# An antibody Fv at the helix and strand of an ABM domain

The target was an ABM domain-containing protein from an Acidimicrobiaceae bacterium.

Target sequence: MIVLAGNITFDPERSDDMLAAVATVVEATRAEEGCLEYVIAADPLIAGQLNLFERWESDEHLGAHQKADHSRIFQRALGDCGMSGVSIERYDGASVTKLL

The binder was an antibody Fv, with the starting sequence: VH: EVQLVQSGAEVKKPGESLNISCKASGYTFTSYIFAWVRQLPGKGLEWMGIIDPENSDTRYSPSFQGQVTISADKSISTAYLQWRSLKASDSAVYYCARKEDKGFGLDLWGRGTLVTVSS VL: QSVLTQPPSVSGAPGQRVTISCAGSSSDDDYIDSIYWYQQLPGTAPKLLIYGNRQRPSGVPDRFSGSKSGTSASLAITGLQAEDEADYYCQSFGFFELDRTVFGTGTKVTVL

This is the structural model for those sequences.
């Protein structure tokens, strides 16, 4: 199981277009085999920031996602919306305890 | 003062080695990715590669892969660009620049190091 | 493989508007990433003018404006001044694929 977490910075004046593209990629990605969790959300306080949380069954599933047409389309939407920064970390081998 | 200070101009012959440096001051060195950029005489800018000085993760432009070595010494806040064997075609100005992970493009530049390689 | 082509030169009289285009040679990869712009005054290091297509760092006057729309990217300089005479470079930065990181061919702006 792989976890990805982090954020992306984009032009805050493009937020409507950005969130429309987010909705599209989230819908397509959640239908993929091996997608356990896929969340992209605007930060409630920082304009022009998207927060990301993803869980994938395997490297193979994550690799297939990264090659998918909808992932490429989202990258283009990020470019069109003025992406200027990214910080995403990968977590392998984490222990999971359900708290609630 | 926040700055990048590059080593001085170099005059070399083909086949000689060279190591040029870029020293950061006035900010936390390991918080920024460094880039090296070449400018041939009368020509445009070419990115050469980047390094994350925190972990020495280094990536090269395809045109420069195997041609140069990029490294960093975080104990003295310094990035390096190194040649094993210079060619006359390496004559150029070499810039270092920094990039914030979440921020702007190359927002701080060194003044450049002129490298002249001639017989 | 990506190349960002700019006109070699543009010119204008003081107070005029000039526009610098930044065009890729391949439709698939050349417009994926956001566009940055740099100014290089004669004999100096480049300076960041525009990041993320249209955003200006502190200290850059609002007469410099960037845009990116589909397959088109450009820098506009309004109210052209003598101090704007410089070389200008666009850049794409491939956050997801470093091979898409490339500087444009450069444009010399001449103030008449």
């Amino acid at each position: 199981m792989i976890v990805l977490a982090g954020n992306i910075t984009f032009d805050p004046e493009r937020s409507d277009d950005m969130l429309a593209a987010v909705a599209t990629v989230v819908e397509a990605t959640r239908a993929e085999e091996g997608c356990l969790e896929y969340v992209i959300a605007a930060d409630p306080l920082i304009a022009g920031q998207l927060n990301l949380f993803e869980r994938w069954e395997s490297d193979e599933h994550l690799g297939a996602h990264q090659k998918a047409d909808h992932s490429r389309i989202f990258q283009r939407a990020l470019g069109d919306c003025g992406m200027s920064g990214v910080s995403i970390e990968r977590y392998d081998g984490a222990s999971v305890t359900k708290l609630l | 003062e926040v700055q990048l200070v590059q080593s001085g101009a170099e005059v070399k012959k083909p086949g000689e080695s060279l190591n040029i440096s870029c020293k950061a001051s006035g900010y936390t060195f390991t918080s920024y990715i460094f880039a090296w950029v070449r400018q041939l005489p009368g020509k445009g800018l070419e990115w050469m590669g980047i390094i994350d000085p925190e972990n020495s993760d280094t990536r090269y432009s395809p045109s420069f892969q195997g041609q140069v070595t990029i490294s960093a010494d975080k104990s003295i806040s310094t990035a390096y660009l190194q040649w094993r064997s210079l060619k006359a075609s390496d004559s150029a100005v070499y810039y270092c620049a920094r990039k914030e992970d979440k921020g702007f493009g190359l927002d701080l530049w060194g003044r450049g190091t002129l490298v002249t390689v001639s017989s | 493989q990506s190349v960002l082509t700019q006109p070699p030169s543009v010119s204008g009289a003081p107070g005029q508007r000039v526009t610098i285009s930044c065009a890729g040679s391949s439709s698939d990869d050349d417009y994926i990433d956001s566009i940055y712009w740099y100014q290089q005054l004669p004999g100096t290091a480049p300076k960041l003018l525009i990041y993320g297509n249209r955003q200006r760092p502190s200290g850059v006057p609002d007469r410099f404006s960037g845009s990116k729309s589909g397959t088109s990217a450009s820098l506009a300089i309004t109210g052209l001044q003598a101090e704007d005479e410089a070389d200008y470079y666009c850049q794409s930065f491939g956050f997801f694929e470093l091979d898409r990181t490339v500087f444009g061919t450069g444009t010399k702006v001449t103030v008449l």

The site comprised a helix spanning R72 to C81, a turn at G82 and M83, a strand from S84 to S87, and a neighbouring strand and loop from N7 to R14. Target residues appear here without a prefix, while H: and L: mark the binder's heavy and light chains, each numbered sequentially. All structures and changes in binding came from computation on predicted interfaces, and none was measured. Each mutant was compared with its parent, the best design up to that point.

## The third loops and CDR-L2

The first mutant combined H:G103W/L:F96Y. H:G103, in CDR-H3, only grazed S84 and G85, whereas L:F96, in CDR-L3, nestled against Q75, L78 and M83. The mutant lost predicted affinity. The tryptophan reached S84 and H:F104 gained a backbone hydrogen bond to the same residue, but the tyrosine held no steady contact. Its hydroxyl may have suited the largely nonpolar patch poorly, although either substitution could have caused the loss.

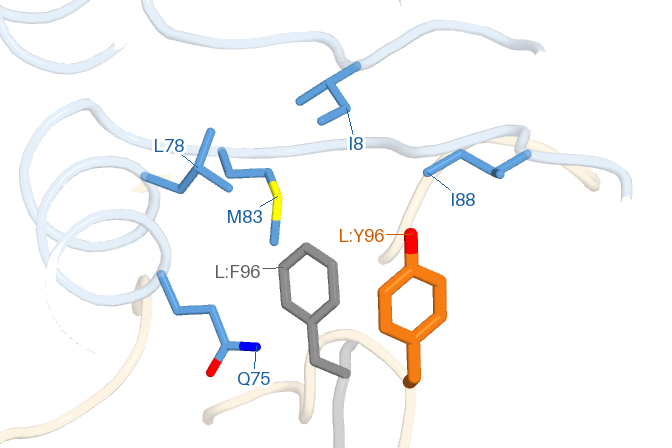
L:F96Y near I8, Q75, L78, M83 and I88, with the old side chain gray, the new one orange and target residues blue, as in all close-ups. Only one of the repeated predictions is pictured each time, with dashes for its possible hydrogen bonds; the discussion ignores those that don't recur across predictions.

L:Q55K replaced a CDR-L2 glutamine that rested against D11. Computed affinity decreased relative to the parent. The lysine left D11 and merely brushed P12, so placing a positive charge near an acid had not produced a salt bridge.

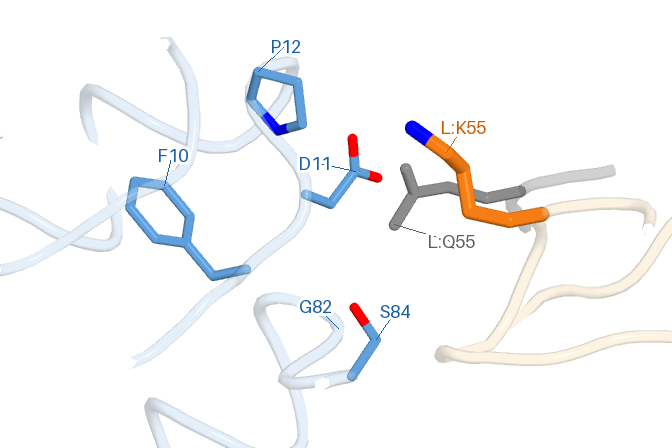
L:Q55K with F10, D11, P12, G82 and S84.

H:K99Q/L:L98W altered a CDR-H3 lysine that skimmed S84 and a CDR-L3 leucine with no lasting target contact. Following these substitutions, the modelled complex showed essentially unchanged binding. Neither new residue engaged the target, which probably explained the indifference. A salt bridge between L:D29 and R72 disappeared without evident cost.

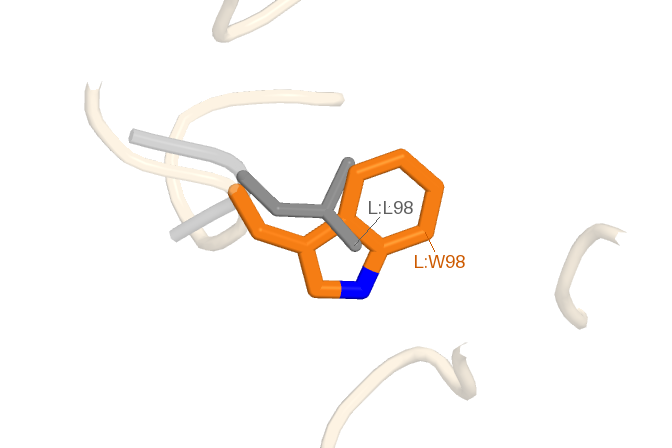
L:L98W, with no target residue near enough to be drawn.

L:F95T removed a CDR-L3 ring that lay along M83, S84, G85 and V86. This mutant was dropped, being predicted to bind worse. Threonine kept no steady hold on that stretch, and was probably too short and polar to cover it as the flat ring had.

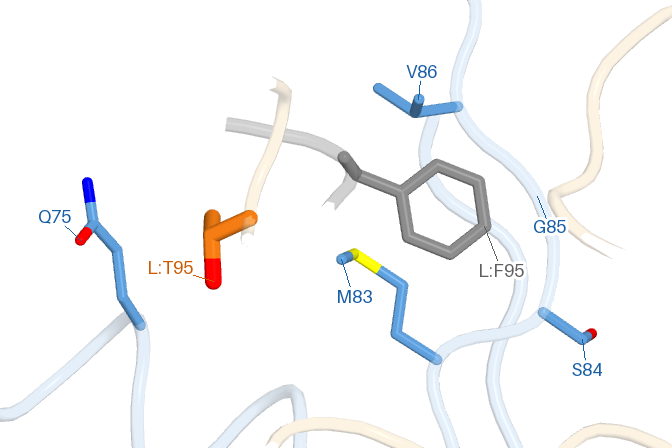
L:F95T with Q75 and the stretch from M83 to V86.

L:R54W exchanged the CDR-L2 arginine that lay against D11 and E13 and formed salt bridges with both. The mutant suffered a large loss of predicted affinity. Tryptophan hydrogen-bonded to D11 and also touched R14, C81 and G82, yet this broader footprint apparently could not replace charge pairing with the acidic loop.

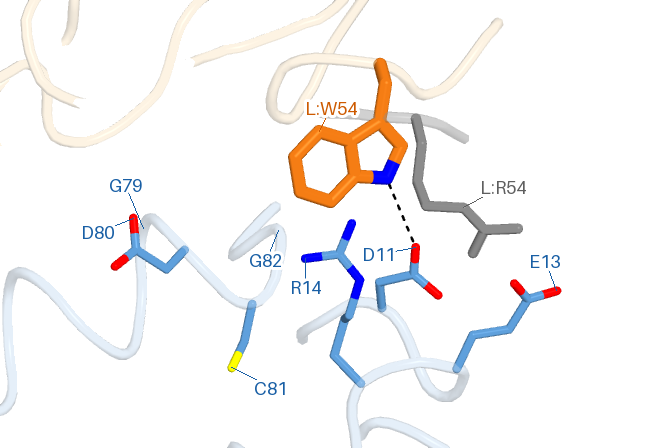
L:R54W with D11, E13, R14 and G79 to G82.

## Along the helix and its turn

L:F95L put an aliphatic side chain in place of the ring covering M83 to V86. Predicted affinity roughly matched that of the parent, which was retained. Leucine settled against Q75 and M83, suggesting that nonpolar contact around M83 could stand in for the ring's longer reach along the strand.

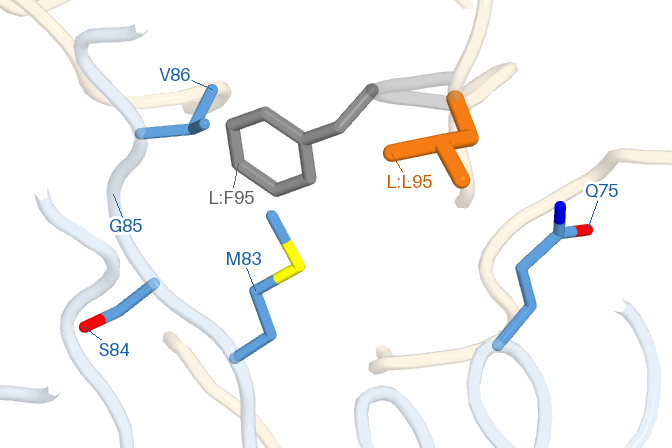
L:F95L with Q75, M83, S84, G85 and V86.

L:I32L changed the branching of a CDR-L1 residue that leaned on Q75 and R76. After the substitution, computed binding was about the same. Leucine only grazed G79, and the salt bridge from L:D29 to R72 was again lost, while L:S34 gained a hydrogen bond to the G79 backbone. The lost helix contacts either contributed little or were offset.

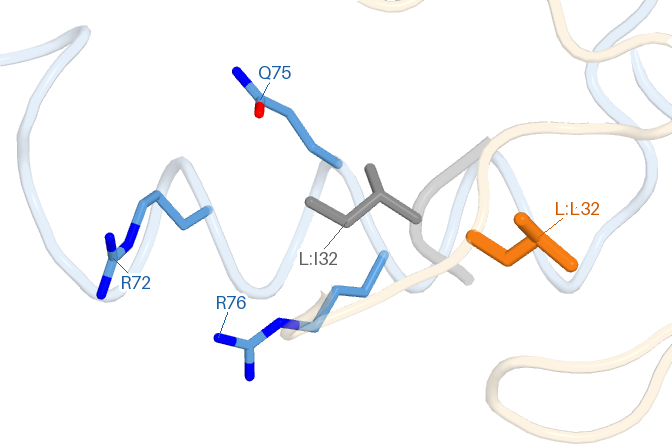
L:I32L beside R72, Q75 and R76.

L:G52E/L:F96T changed a CDR-L2 glycine in slight contact with G82, M83 and S84, together with the ring that met Q75, L78 and M83. The mutant was discarded, with far worse predicted binding. It could not be placed on the target with confidence, so its contacts were unknown. Crowding by glutamate and loss of the ring were both plausible causes.

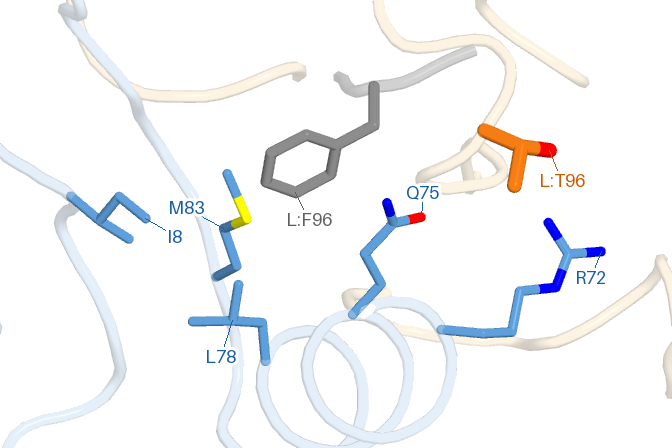
L:F96T laid onto the parent's pose, with I8, R72, Q75, L78 and M83.

## CDR-H3 and the strand

H:D101N/H:F104E replaced an aspartate that lightly touched G85 and V86 and a phenylalanine with no stable target contact. The mutant gained predicted affinity and became the parent. H:N101 formed a backbone-to-backbone hydrogen bond with V86, and H:K99 bonded to the S84 backbone, while H:E104 remained unengaged. Moving the negative charge along the loop may have let its backbone approach the strand, but neither substitution could be credited alone.

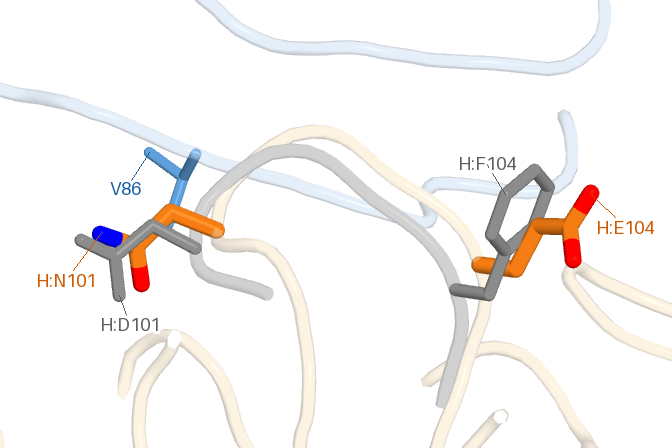
H:D101N/H:F104E with V86.

H:L106N altered another CDR-H3 residue that made no steady contact with the target. Modelled affinity increased over the parent, and the substitution was carried forward with the previous pair. The asparagine did not engage the target either. Elsewhere, L:Y31 came to rest on R76, while L:D29 lost its salt bridge to R72, L:I32 left Q75 and L:S34 left G79. These shifts did not readily explain the gain, which may have arisen indirectly through loop shape.

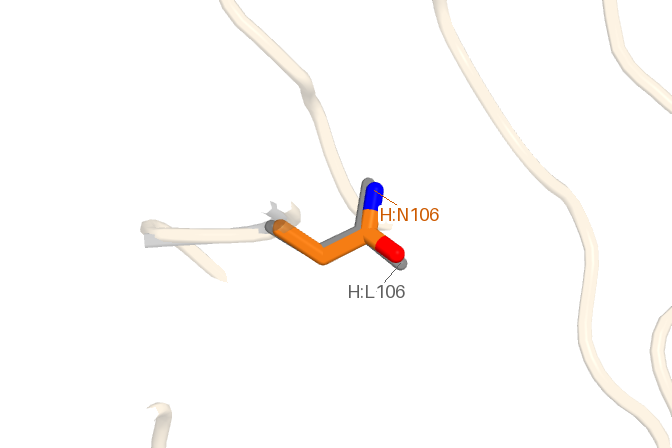
H:L106N, with no target residue within drawing distance.

## The acidic loop

L:R54D reversed the charge of the arginine paired with D11 and E13. Following the substitution, the complex showed severely impaired binding in the prediction. The aspartate sat close to D11, presumably turning attraction into repulsion. Together with the tryptophan mutant, this pointed to a need for positive charge here.

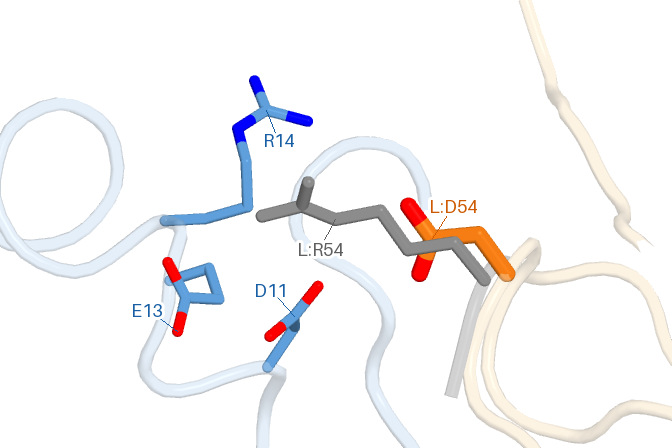
L:R54D with D11, E13 and R14.

H:K99T/L:Q55R replaced the lysine, which had no steady target contact in this parent, and the glutamine resting on D11. The mutant was set aside as a weaker predicted binder. Threonine stayed clear of the target, and arginine lay against D11 and P12 without forming a salt bridge. The result echoed L:Q55K and suggested that this position made poor use of a cation, although the heavy-chain substitution may have contributed.

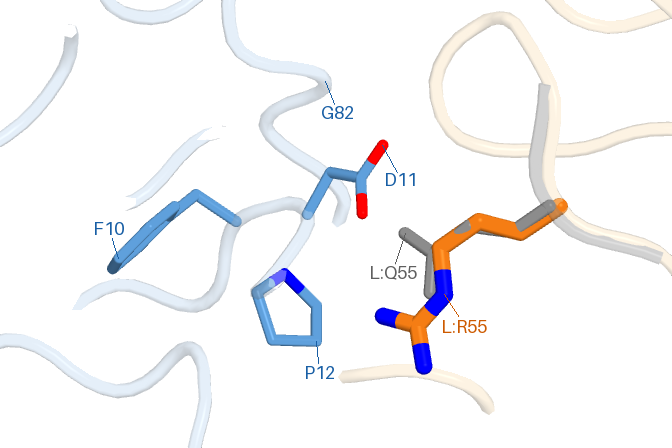
L:Q55R with F10, D11, P12 and G82.

## The light chain around M83

L:S34H/L:E97D changed a CDR-L1 serine that hydrogen-bonded to the M83 backbone and a CDR-L3 glutamate with no regular partner on the target. Predicted affinity fell steeply, and no reliable bound arrangement emerged. Histidine may have been too bulky to fit where serine met the turn, but its effect was not separated from that of L:E97D.

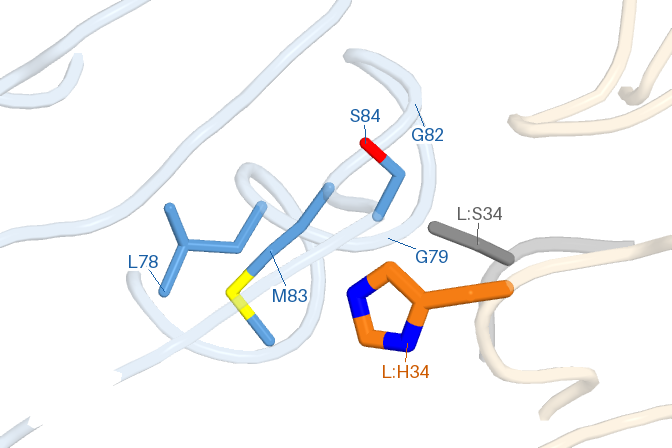
L:S34H with L78, G79, G82, M83 and S84.

L:Y36E replaced a CDR-L1 tyrosine in marginal contact with M83 and S84. Computed affinity decreased relative to the parent. The glutamate found no steady contact, although H:K102 now reached N7 and T9, and L:S34 regained G79. The contacts did not account for the loss; the ring may have supported neighbouring binder residues.

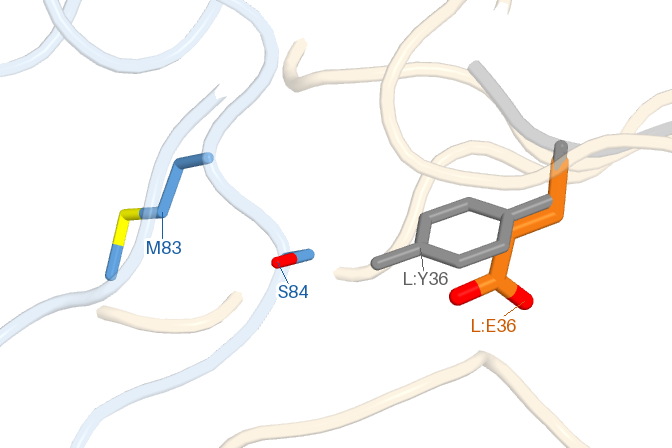
L:Y36E beside M83 and S84.

L:F95I again replaced the ring lying along M83 to V86. With this substitution, the modelled complex showed impaired binding. Isoleucine kept M83 and V86 but lost S84 and G85. Since leucine had been tolerated in an earlier parent and threonine had not, branching close to the backbone, shared by isoleucine and threonine, seemed a poor fit.

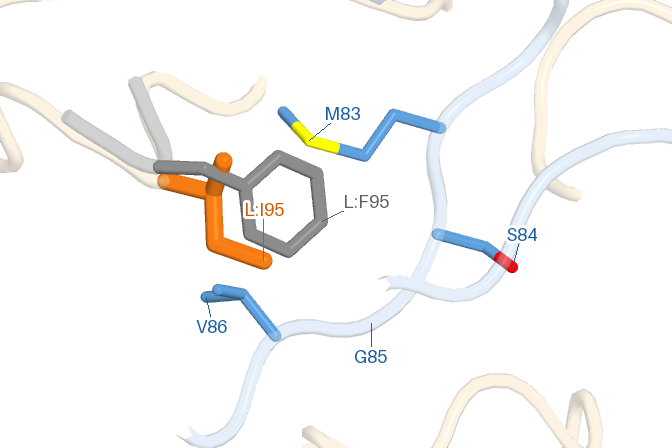
L:F95I with M83, S84, G85 and V86.

## The CDR-H3 backbone

H:N101T changed the residue whose backbone paired with V86. It brought no clear predicted gain or loss, and the parent stayed. Threonine preserved the hydrogen bond, as was reasonable for an interaction between main-chain atoms. The asparagine side chain therefore did not appear to be specifically required.

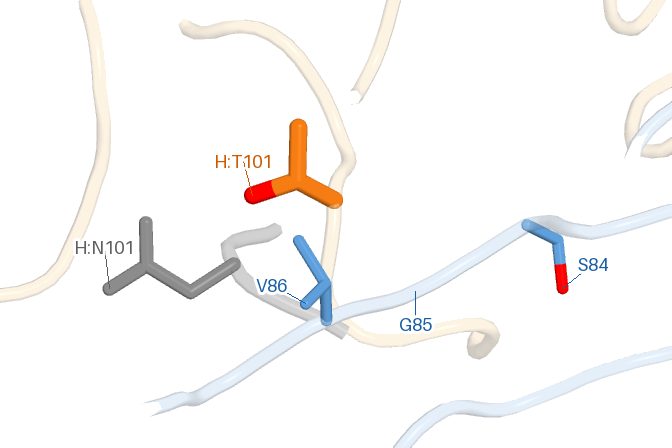
H:N101T with S84, G85 and V86.

H:G103A/H:E104L replaced a glycine that just reached S84 and a glutamate without lasting target contact. The mutant lost predicted affinity. Alanine brushed T9, S84 and G85, the leucine backbone bonded to that of S84, and light-chain contacts with E13, R72 and Q75 were added. These gains left the decline unexplained. The loop may have preferred flexible glycine at H:103, a polar residue at H:104, or both.

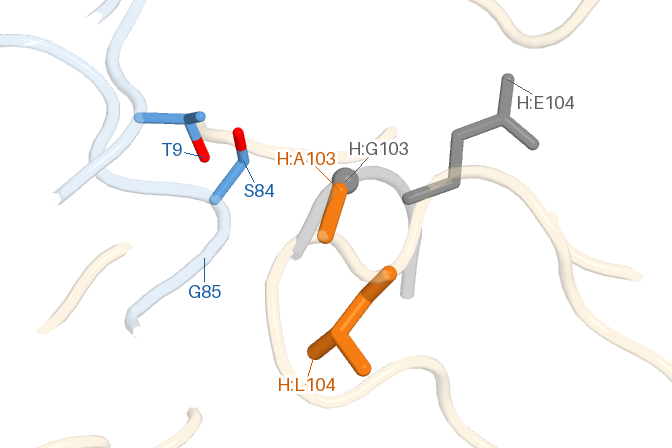
H:G103A/H:E104L with T9, S84 and G85.

## The whole interface

The best design carried H:D101N/H:F104E/H:L106N and an unchanged light chain. It was predicted to bind far better than the starting Fv, and its interface was modelled with confidence.

Final sequence: VH: EVQLVQSGAEVKKPGESLNISCKASGYTFTSYIFAWVRQLPGKGLEWMGIIDPENSDTRYSPSFQGQVTISADKSISTAYLQWRSLKASDSAVYYCARKENKGEGNDLWGRGTLVTVSS VL: QSVLTQPPSVSGAPGQRVTISCAGSSSDDDYIDSIYWYQQLPGTAPKLLIYGNRQRPSGVPDRFSGSKSGTSASLAITGLQAEDEADYYCQSFGFFELDRTVFGTGTKVTVL

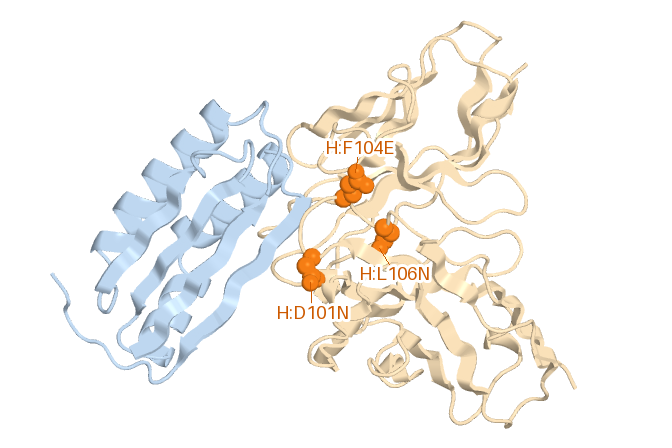
The final complex, with the target pale blue, the binder pale orange and side chains that differ from the start as orange spheres.

The predictions favored a light chain that matched each part of the site: arginine at L:54 for D11 and E13, neutral glutamine at L:55, phenylalanine or leucine at L:95 against M83, and tyrosine over glutamate at L:36. Phenylalanine at L:96 and a small hydrogen-bonding serine at L:34 also appeared preferable, though only on the evidence of paired substitutions. L:Y51 against S84, L:N53 at the G79 and D80 backbone, and L:K68 paired with D80 were also part of the interface but were never varied.

In CDR-H3, the predictions favored a neutral polar residue at H:101 with its backbone bonded to V86, accompanied by glycine at H:103, glutamate at H:104 and asparagine at H:106. They argued against removing or reversing the charge at L:54, adding a cation at L:55, placing β-branched residues at L:95 and, less certainly, adding bulk at L:34 or L:52 beside the turn.